Client: What is the target, and where does the binder sit?

Consultant: It is a GIY-YIG nuclease family protein from Flavobacteriaceae, possibly just one domain. The binder, a nanobody, lies across exposed strands and their neighbouring helices and loops. Every structure and binding effect here is computed rather than measured.

Client: The target sequence is: EHLTVNQRVLGSSPRGGAKSHTSFSVAFLLSSMMHFVYIIYSQKVDQYYIGETEDIENRLLKHNTGFFKNSFTAKTNDWKLFFSISCYNRTQAQKIEKHIKKMKSRKYIQNLKKHPNISKKLLLKY

The starting nanobody is: DVQLQASGGGSVQAGGSLRLSCVASQNISDFNMAGWYRQVPGSQRERVALIDRFRIRYAGSVEGRFTISRDNAKNSIYLQMNNLKPEDSAVYYCRAFKDSMYWGQGTQVTVSS

Here is the predicted structure of the unmutated complex.
């Protein structure tokens, strides 16, 4: 979910089921598949930024074009994807994002990329 | 820059199979994510399958019929498409996310009834 907070569950048309059961599926297909924690890096300011999104490409474009005018990321336009974690749902992505932010550690961020098991443990824990 | 070259498209009868390949110019073990997208004329590209170090994800319309895989030794990402339906007809694109987004050129898949 959450993808759309109030989406209804939908099946494909071969299911025996009322149409009301199936109206749900259109909203599922694209947005509910994809939740990511992402970490971007800027060489110009030598800083990492952590977020979550359903669409990393769109979000990276917004960071690099100053769409988030009052955000730290609006200071520069050279953000690049450093690392991402495909999450099961938005709640998991938000919890992992919060965890990574609380560590406040460039070393931890670099280790996420070097050691996939750290992310695997986060995916199991949250 | 990452170069991605997709191949394996073609025409097939409904119920048939095709295997798409995407060869990268760089080591795919460095990719944060890779996947396959498709586009029917007049529509936005839609996500079909994604693979990263942790999970594989499919669009609901293809789950159980399509399988994404990767072969790090060959720098290749594959999409095995079984039980094809006319609705699967589209241009298929591979995509990779390393430090930014890279797209391969499309390969046409046409499924006739």
């Amino acid at each position: 979910e959450h993808l759309t907070v109030n989406q209804r569950v939908l099946g494909s048309s071969p299911r025996g089921g009322a149409k009301s059961h199936t109206s749900f599926s259109v909203a599922f297909l694209l947005s509910s598949m994809m939740h990511f924690v992402y970490i971007i890096y800027s060489q110009k300011v030598d800083q990492y930024y952590i977020g979550e999104t359903e669409d990393i490409e769109n979000r990276l474009l917004k960071h690099n074009t100053g769409f988030f005018k009052n955000s730290f990321t609006a200071k520069t336009n050279d953000w690049k994807l450093f690392f991402s974690i495909s999450c099961y749902n938005r709640t998991q992505a938000q919890k992992i994002e919060k965890h990574i932010k609380k560590m406040k550690s460039r070393k931890y961020i670099q280790n996420l990329k070097k050691h996939p098991n750290i992310s695997k443990k986060l995916l199991l824990k949250y | 820059d990452v170069q991605l070259q997709a191949s394996g498209g073609g025409s097939v009868q409904a119920g048939g199979s095709l295997r798409l390949s995407c060869v990268a110019s760089q080591n795919i073990s460095d990719f944060n994510m890779a996947g396959w997208y498709r586009q029917v004329p007049g529509s936005q590209r839609e996500r079909v399958a994604l693979i990263d170090r942790f999970r594989i994800r499919y669009a609901g319309s293809v789950e159980g019929r399509f399988t994404i895989s990767r072969d790090n030794a060959k720098n290749s990402i594959y999409l095995q498409m079984n039980n094809l339906k006319p609705e699967d007809s589209a241009v298929y694109y591979c995509r990779a996310f390393k430090d930014s987004m890279y797209w391969g050129q499309g390969t046409q898949v046409t499924v006739s009834s």

Numbering is sequential along each chain, not by an antibody scheme. In the first trial, does binding survive L50I intact?

Consultant: Yes, it is predicted to stay about the same. Leucine and isoleucine at this CDR2 position both rest against the target's Met34, which seems to accept either greasy shape. The start remains the working design.

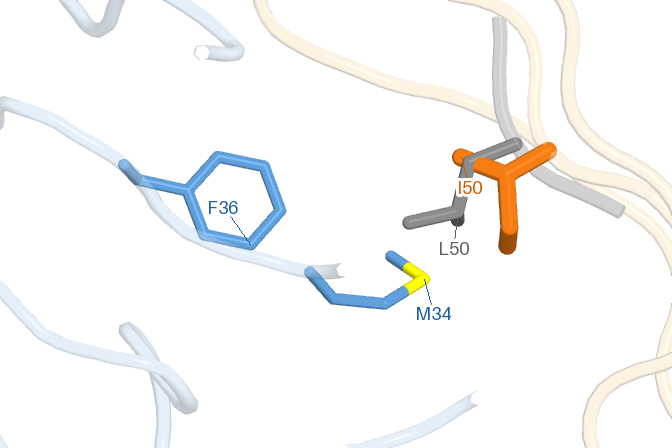
L50I near target Met34 and Phe36, with the old side chain gray, the new one orange and target residues blue. The close-ups each come from a single predicted structure, whose polar contacts are dashed; some don't hold up in repeat predictions, and the text doesn't count them.

Client: Is F97A tolerated without loss of affinity?

Consultant: Yes, and predicted affinity even improves. In CDR3, Phe97 lay against target Ile56, Glu57, Leu60 and Leu81, whereas alanine only grazes Leu81. The binder shifts, so removing the ring may let it settle better. The swap joins the working design.

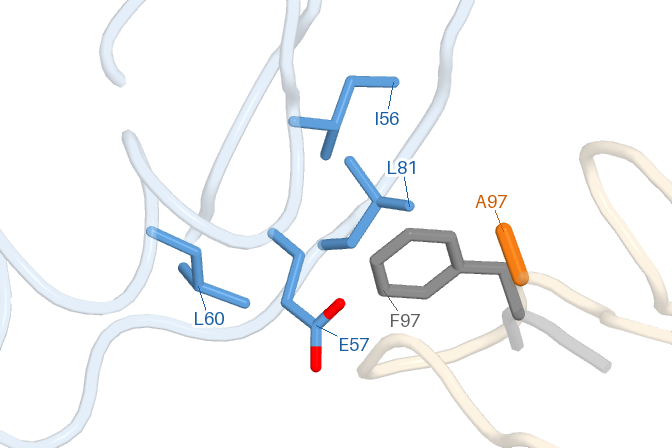
F97A with target Ile56, Glu57, Leu60 and Leu81.

Client: Is binding enhanced by M101H?

Consultant: No, predicted binding is greatly diminished. Met101, also in CDR3, touches target Ile56 and Glu57, while the histidine variant has no reliable placement. A polar ring may suit this largely greasy patch poorly. Methionine stays.

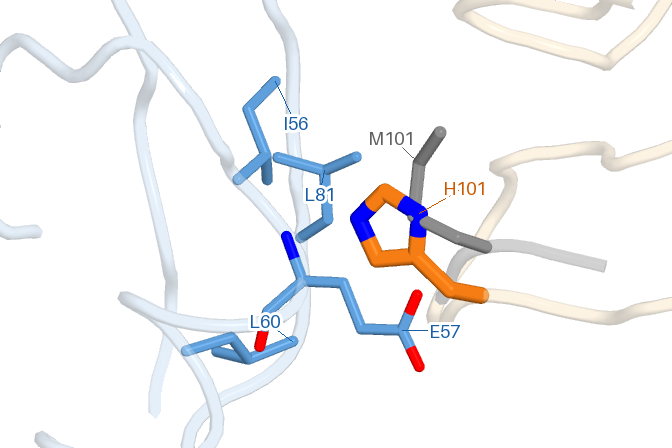
M101H with target Ile56, Glu57, Leu60 and Leu81.

Client: Does M101F make the binder stickier?

Consultant: Yes, it is modelled as stickier, and we keep it. Phenylalanine retains both of methionine's contacts and reaches target Leu81, so a broad nonpolar ring appears to fill the patch better. Elsewhere, the binder's Arg55 gains contact with target Cys87, while its Arg53 loses a hydrogen bond to the backbone of target Lys113.

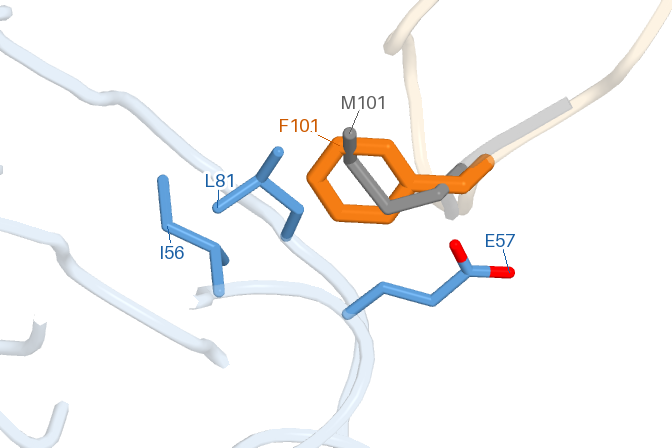
M101F with target Ile56, Glu57 and Leu81.

Client: Does D52G weaken or strengthen the grip?

Consultant: It weakens the predicted grip. Asp52 in CDR2 hydrogen-bonds to both backbone and side chain of target Ser86, whereas glycine merely brushes Ser86 and Met34. The binder moves and finds new bonds to target Ser84 and Ser86, but its Phe54 leaves target Pro116 and its Phe101 leaves Leu81. Aspartate probably holds the loop in register, and it stays.

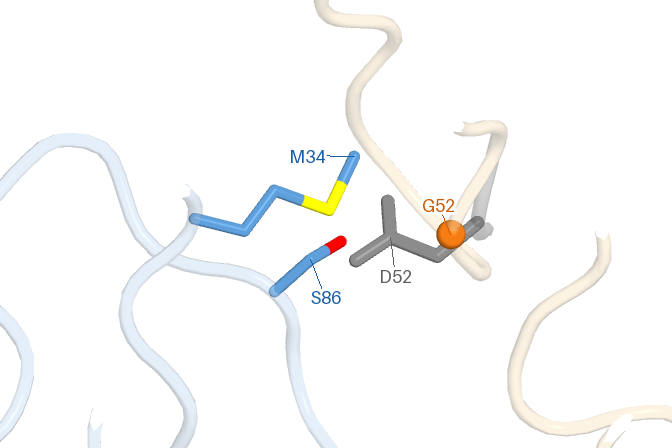
D52G with target Met34 and Ser86, the old binder laid onto the new pose.

Client: Does binding survive R53N intact?

Consultant: Yes, and it is predicted to improve. In CDR2, Arg53 only skims target Phe83 and Lys120, and asparagine skims just Lys120. The binder's Arg55 trades a hydrogen bond for packing at target Ser86. These small changes don't clearly explain the gain, but Asn53 enters the working design.

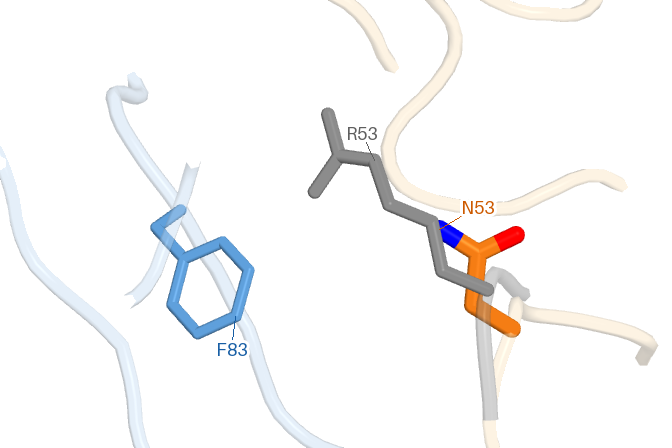
R53N beside target Phe83.

Client: Is F101L tolerated without loss of affinity?

Consultant: No, predicted affinity falls. Leucine in this CDR3 position still meets target Ile56 and Glu57 but misses Leu81. Being greasy is apparently not enough without the ring's reach, so phenylalanine stays.

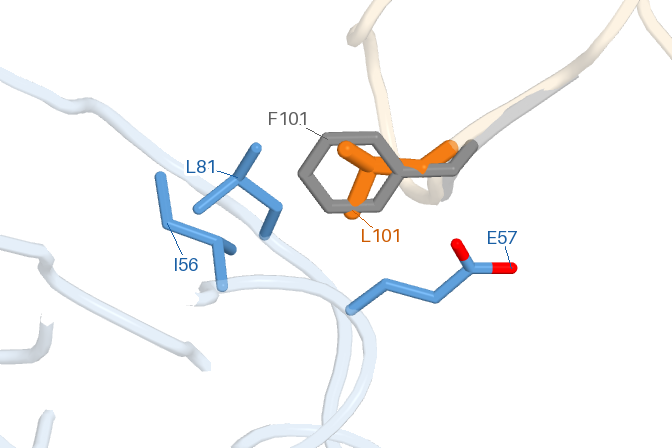
F101L with target Ile56, Glu57 and Leu81.

Client: Is binding enhanced by M33I/R55V/R95E?

Consultant: No, computed binding drops sharply, and the set is discarded. Isoleucine in CDR1 keeps methionine's contact with target Phe36. Valine in CDR2 keeps target Ser86 but loses arginine's reach to Cys87 and Tyr88. In CDR3, Arg95's salt bridge to target Glu57 gives way to two negative charges side by side. The binder shifts, and its Arg45 pairs with Glu57 instead. Repulsion is a plausible culprit, though no swap is isolated.

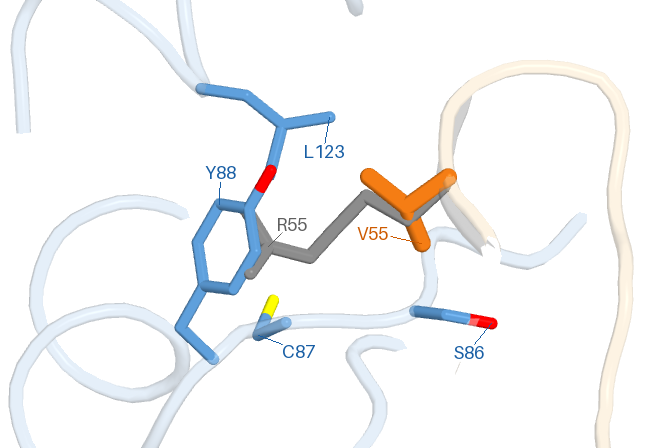
R55V with target Ser86, Cys87, Tyr88 and Leu123.

Client: Does M33Q/N53R/D99E make the binder stickier?

Consultant: Yes, it is predicted to be stickier, and all three are kept. In CDR1, methionine's packing against target Phe36 becomes glutamine's light touch on Phe36, Ile56 and Ser84. The restored Arg53 in CDR2 rests on target Pro116, where asparagine only grazed Lys120. Glu99 in CDR3, like aspartate, lies against target Lys80 and pairs backbone to backbone with Leu81. The pose shifts, and framework Trp103 gains a hydrogen bond to target Glu57. No single swap can take the credit.

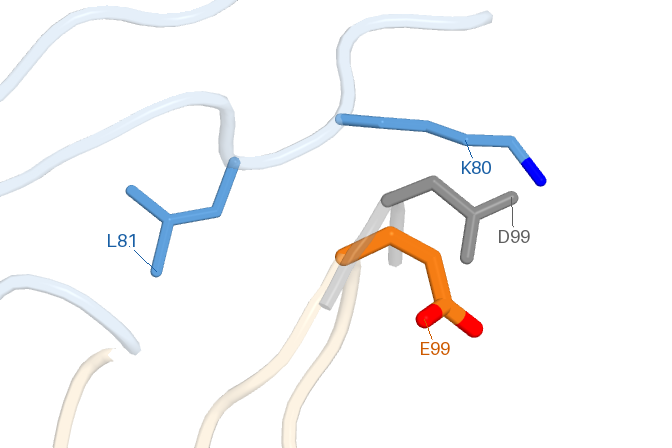
D99E with target Lys80 and Leu81.

Client: Does S29L weaken or strengthen the grip?

Consultant: Neither, the modelled grip is essentially unchanged. At this CDR1 position, neither serine nor leucine makes lasting contact with the target, so the added grease seems to have nothing to cover. Serine stays.

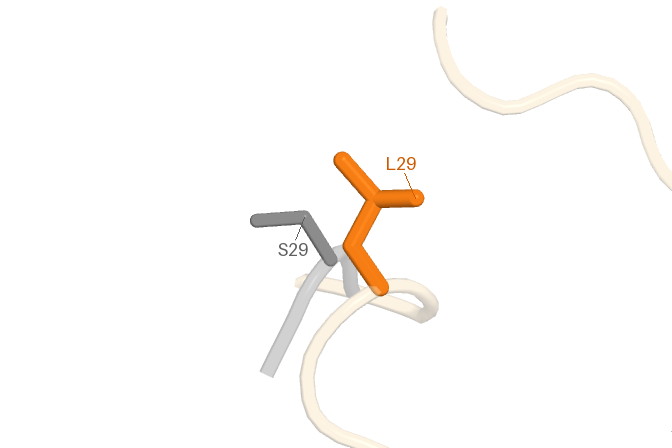
S29L, with no target residue close enough to draw.

Client: Does binding survive F31I intact?

Consultant: Yes, intact by prediction, with no gain to carry forward. Phe31 in CDR1 has no persistent hold on the target and isoleucine finds none, which probably explains the indifference.

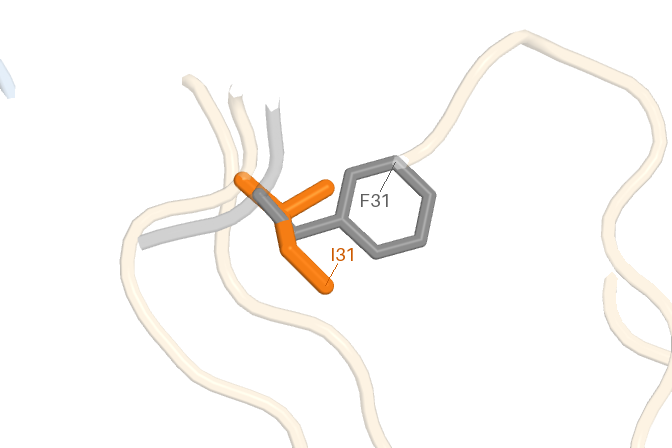
F31I, with no target residue within drawing range.

Client: Is F101I tolerated without loss of affinity?

Consultant: No, computed affinity declines, so we keep phenylalanine. This CDR3 ring now spans target Ile56, Glu57, Leu60 and Leu81, while isoleucine touches only Glu57. The binder's Arg57 also loses its hydrogen bond to the backbone of target Met33. As with leucine, a compact branched side chain seems unable to cover the patch.

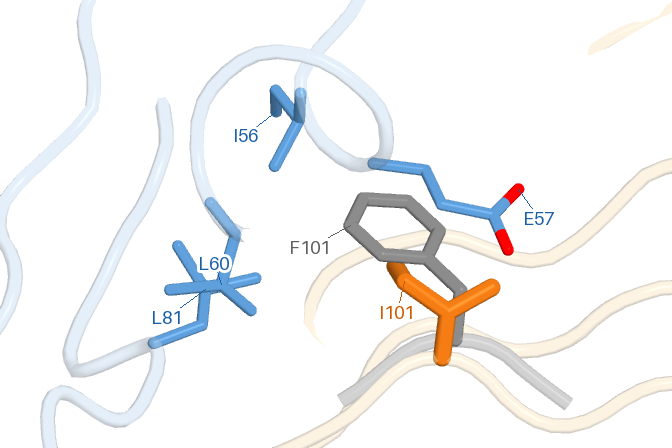
F101I with target Ile56, Glu57, Leu60 and Leu81.

Client: Is binding enhanced by Q33N/R57Y/F101T?

Consultant: No, predicted binding is far poorer, and none is kept. With no dependable pose, I can describe only what is replaced. Gln33 in CDR1 touches the target lightly. Arg57 in CDR2 lies on target Met34 and hydrogen-bonds to the backbones of Met33 and Cys87, a bridge tyrosine could hardly copy. Threonine is small and polar for Phe101's CDR3 patch. The blame can't be divided.

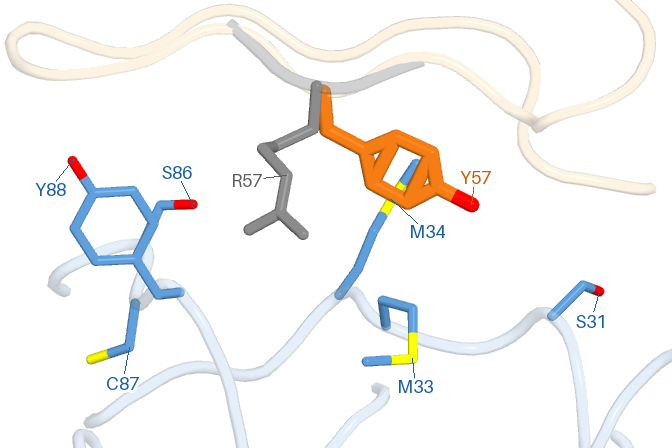
R57Y with target Met33, Met34, Ser86, Cys87 and Tyr88, the variant laid onto the earlier design's pose.

Client: Does S29L/F31I/S100R make the binder stickier?

Consultant: No, it is modelled as about equally sticky. The two CDR1 positions again make no steady contact. Ser100 in CDR3 makes none either, and arginine there only brushes target Leu60. All three seem peripheral, and the working design stands.

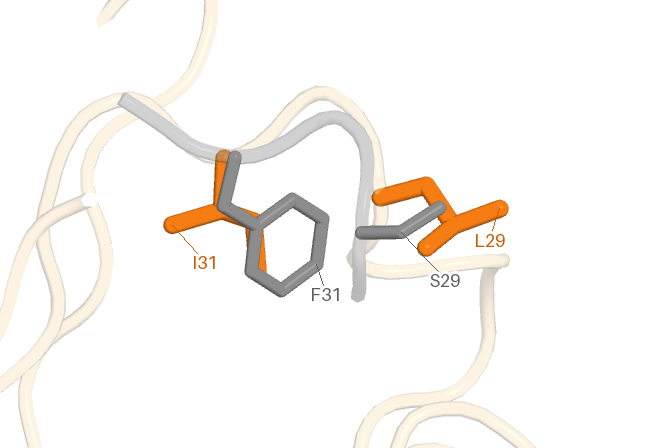
F31I and S29L, with no target residue near enough to show.

Client: Does D52T/F54L/F101H weaken or strengthen the grip?

Consultant: It greatly weakens the predicted grip, leaving no trustworthy pose, and is dropped. In CDR2, it replaces Asp52, which bonds to target Ser86, and Phe54, which nestles among target Phe83, Ile85, Pro116, Ser119, Lys120 and Leu123. In CDR3, it replaces the ring covering target Ile56 and Leu81. His101 fared very badly alone earlier and might suffice here, so this says little about the other swaps.

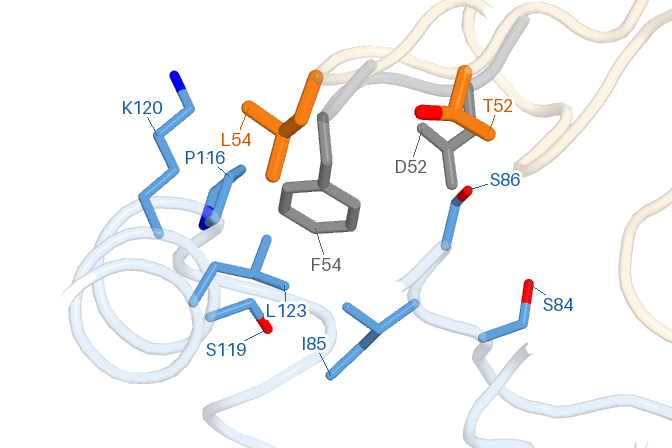
F54L and D52T with target Ser84, Ile85, Ser86, Pro116 and Leu123, the variant laid onto the earlier design's pose.

Client: Does binding survive R55N intact?

Consultant: Yes, predicted binding is about the same. Asparagine in CDR2 gives up arginine's packing along target Ser86, Cys87 and Tyr88, but keeps the hydrogen bond to Ser86's backbone and adds one to its side chain. The binder's Asp52 also gains a bond to Ser86, and its Arg57 meets Tyr88. The exchanges appear to balance, and Arg55 stays.

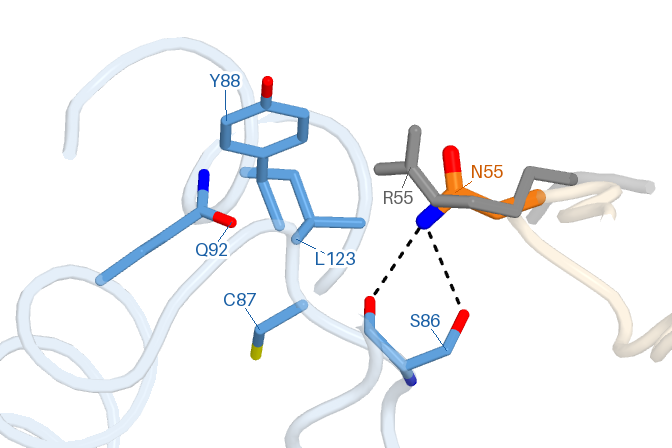
R55N with target Ser86, Cys87, Tyr88, Gln92 and Leu123.

Client: Is F54M tolerated without loss of affinity?

Consultant: No, predicted affinity is reduced, so Phe54 stays. Methionine in CDR2 keeps target Ile85, Ser119, Lys120 and Leu123 but misses Phe83 and Pro116. The binder's Asp52 gains a bond to target Ser86, while its Arg57 loses one to target Met33. A flat ring probably fills this pocket better than a slender chain.

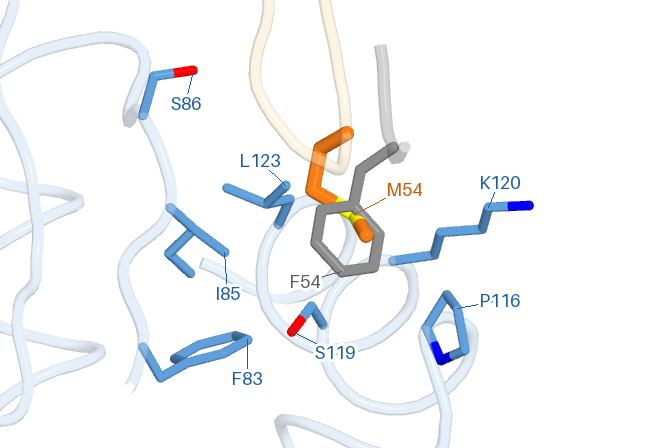
F54M with target Phe83, Ile85, Pro116, Ser119, Lys120 and Leu123.

Client: Which design is best overall?

Consultant: The one carrying M33Q/F97A/D99E/M101F, with position 53 back at arginine. It is predicted to bind far better than the start, and its interface is modelled with confidence.

Its sequence is: DVQLQASGGGSVQAGGSLRLSCVASQNISDFNQAGWYRQVPGSQRERVALIDRFRIRYAGSVEGRFTISRDNAKNSIYLQMNNLKPEDSAVYYCRAAKESFYWGQGTQVTVSS

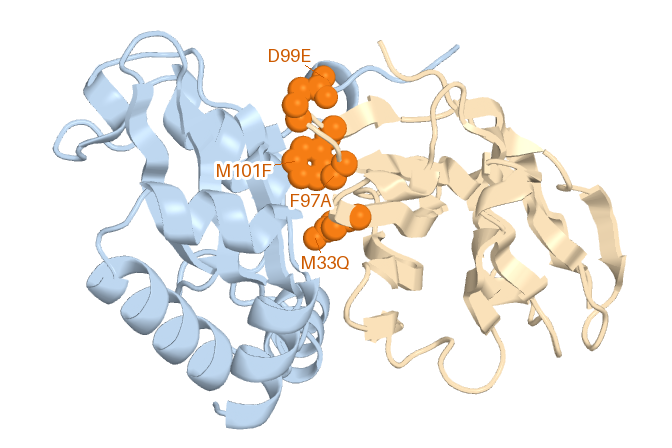
The final complex, with the target pale blue, the binder pale orange and side chains that differ from the start as orange spheres.

Client: What does this target want from a binder?

Consultant: The predictions favor two phenylalanines. Binder position 54 fills the pocket around target Phe83, Ile85 and Pro116, and position 101 covers target Ile56, Leu60 and Leu81, with a small residue at 97 nearby. They also favor Asp52 bonding to target Ser86, supported by arginine or asparagine at 55.

The best model also has Arg57 bridging target backbones, Glu99 pairing with the target strand at Leu81, and Arg95 and Trp103 meeting target Glu57, though none was varied alone. Binder position 50 accepts leucine or isoleucine, and the swaps at 29, 31 and 100 make little difference.

The predictions argue against glycine at 52, methionine at 54, and histidine or branched aliphatic residues at 101. More tentatively, avoid a negative charge facing target Glu57.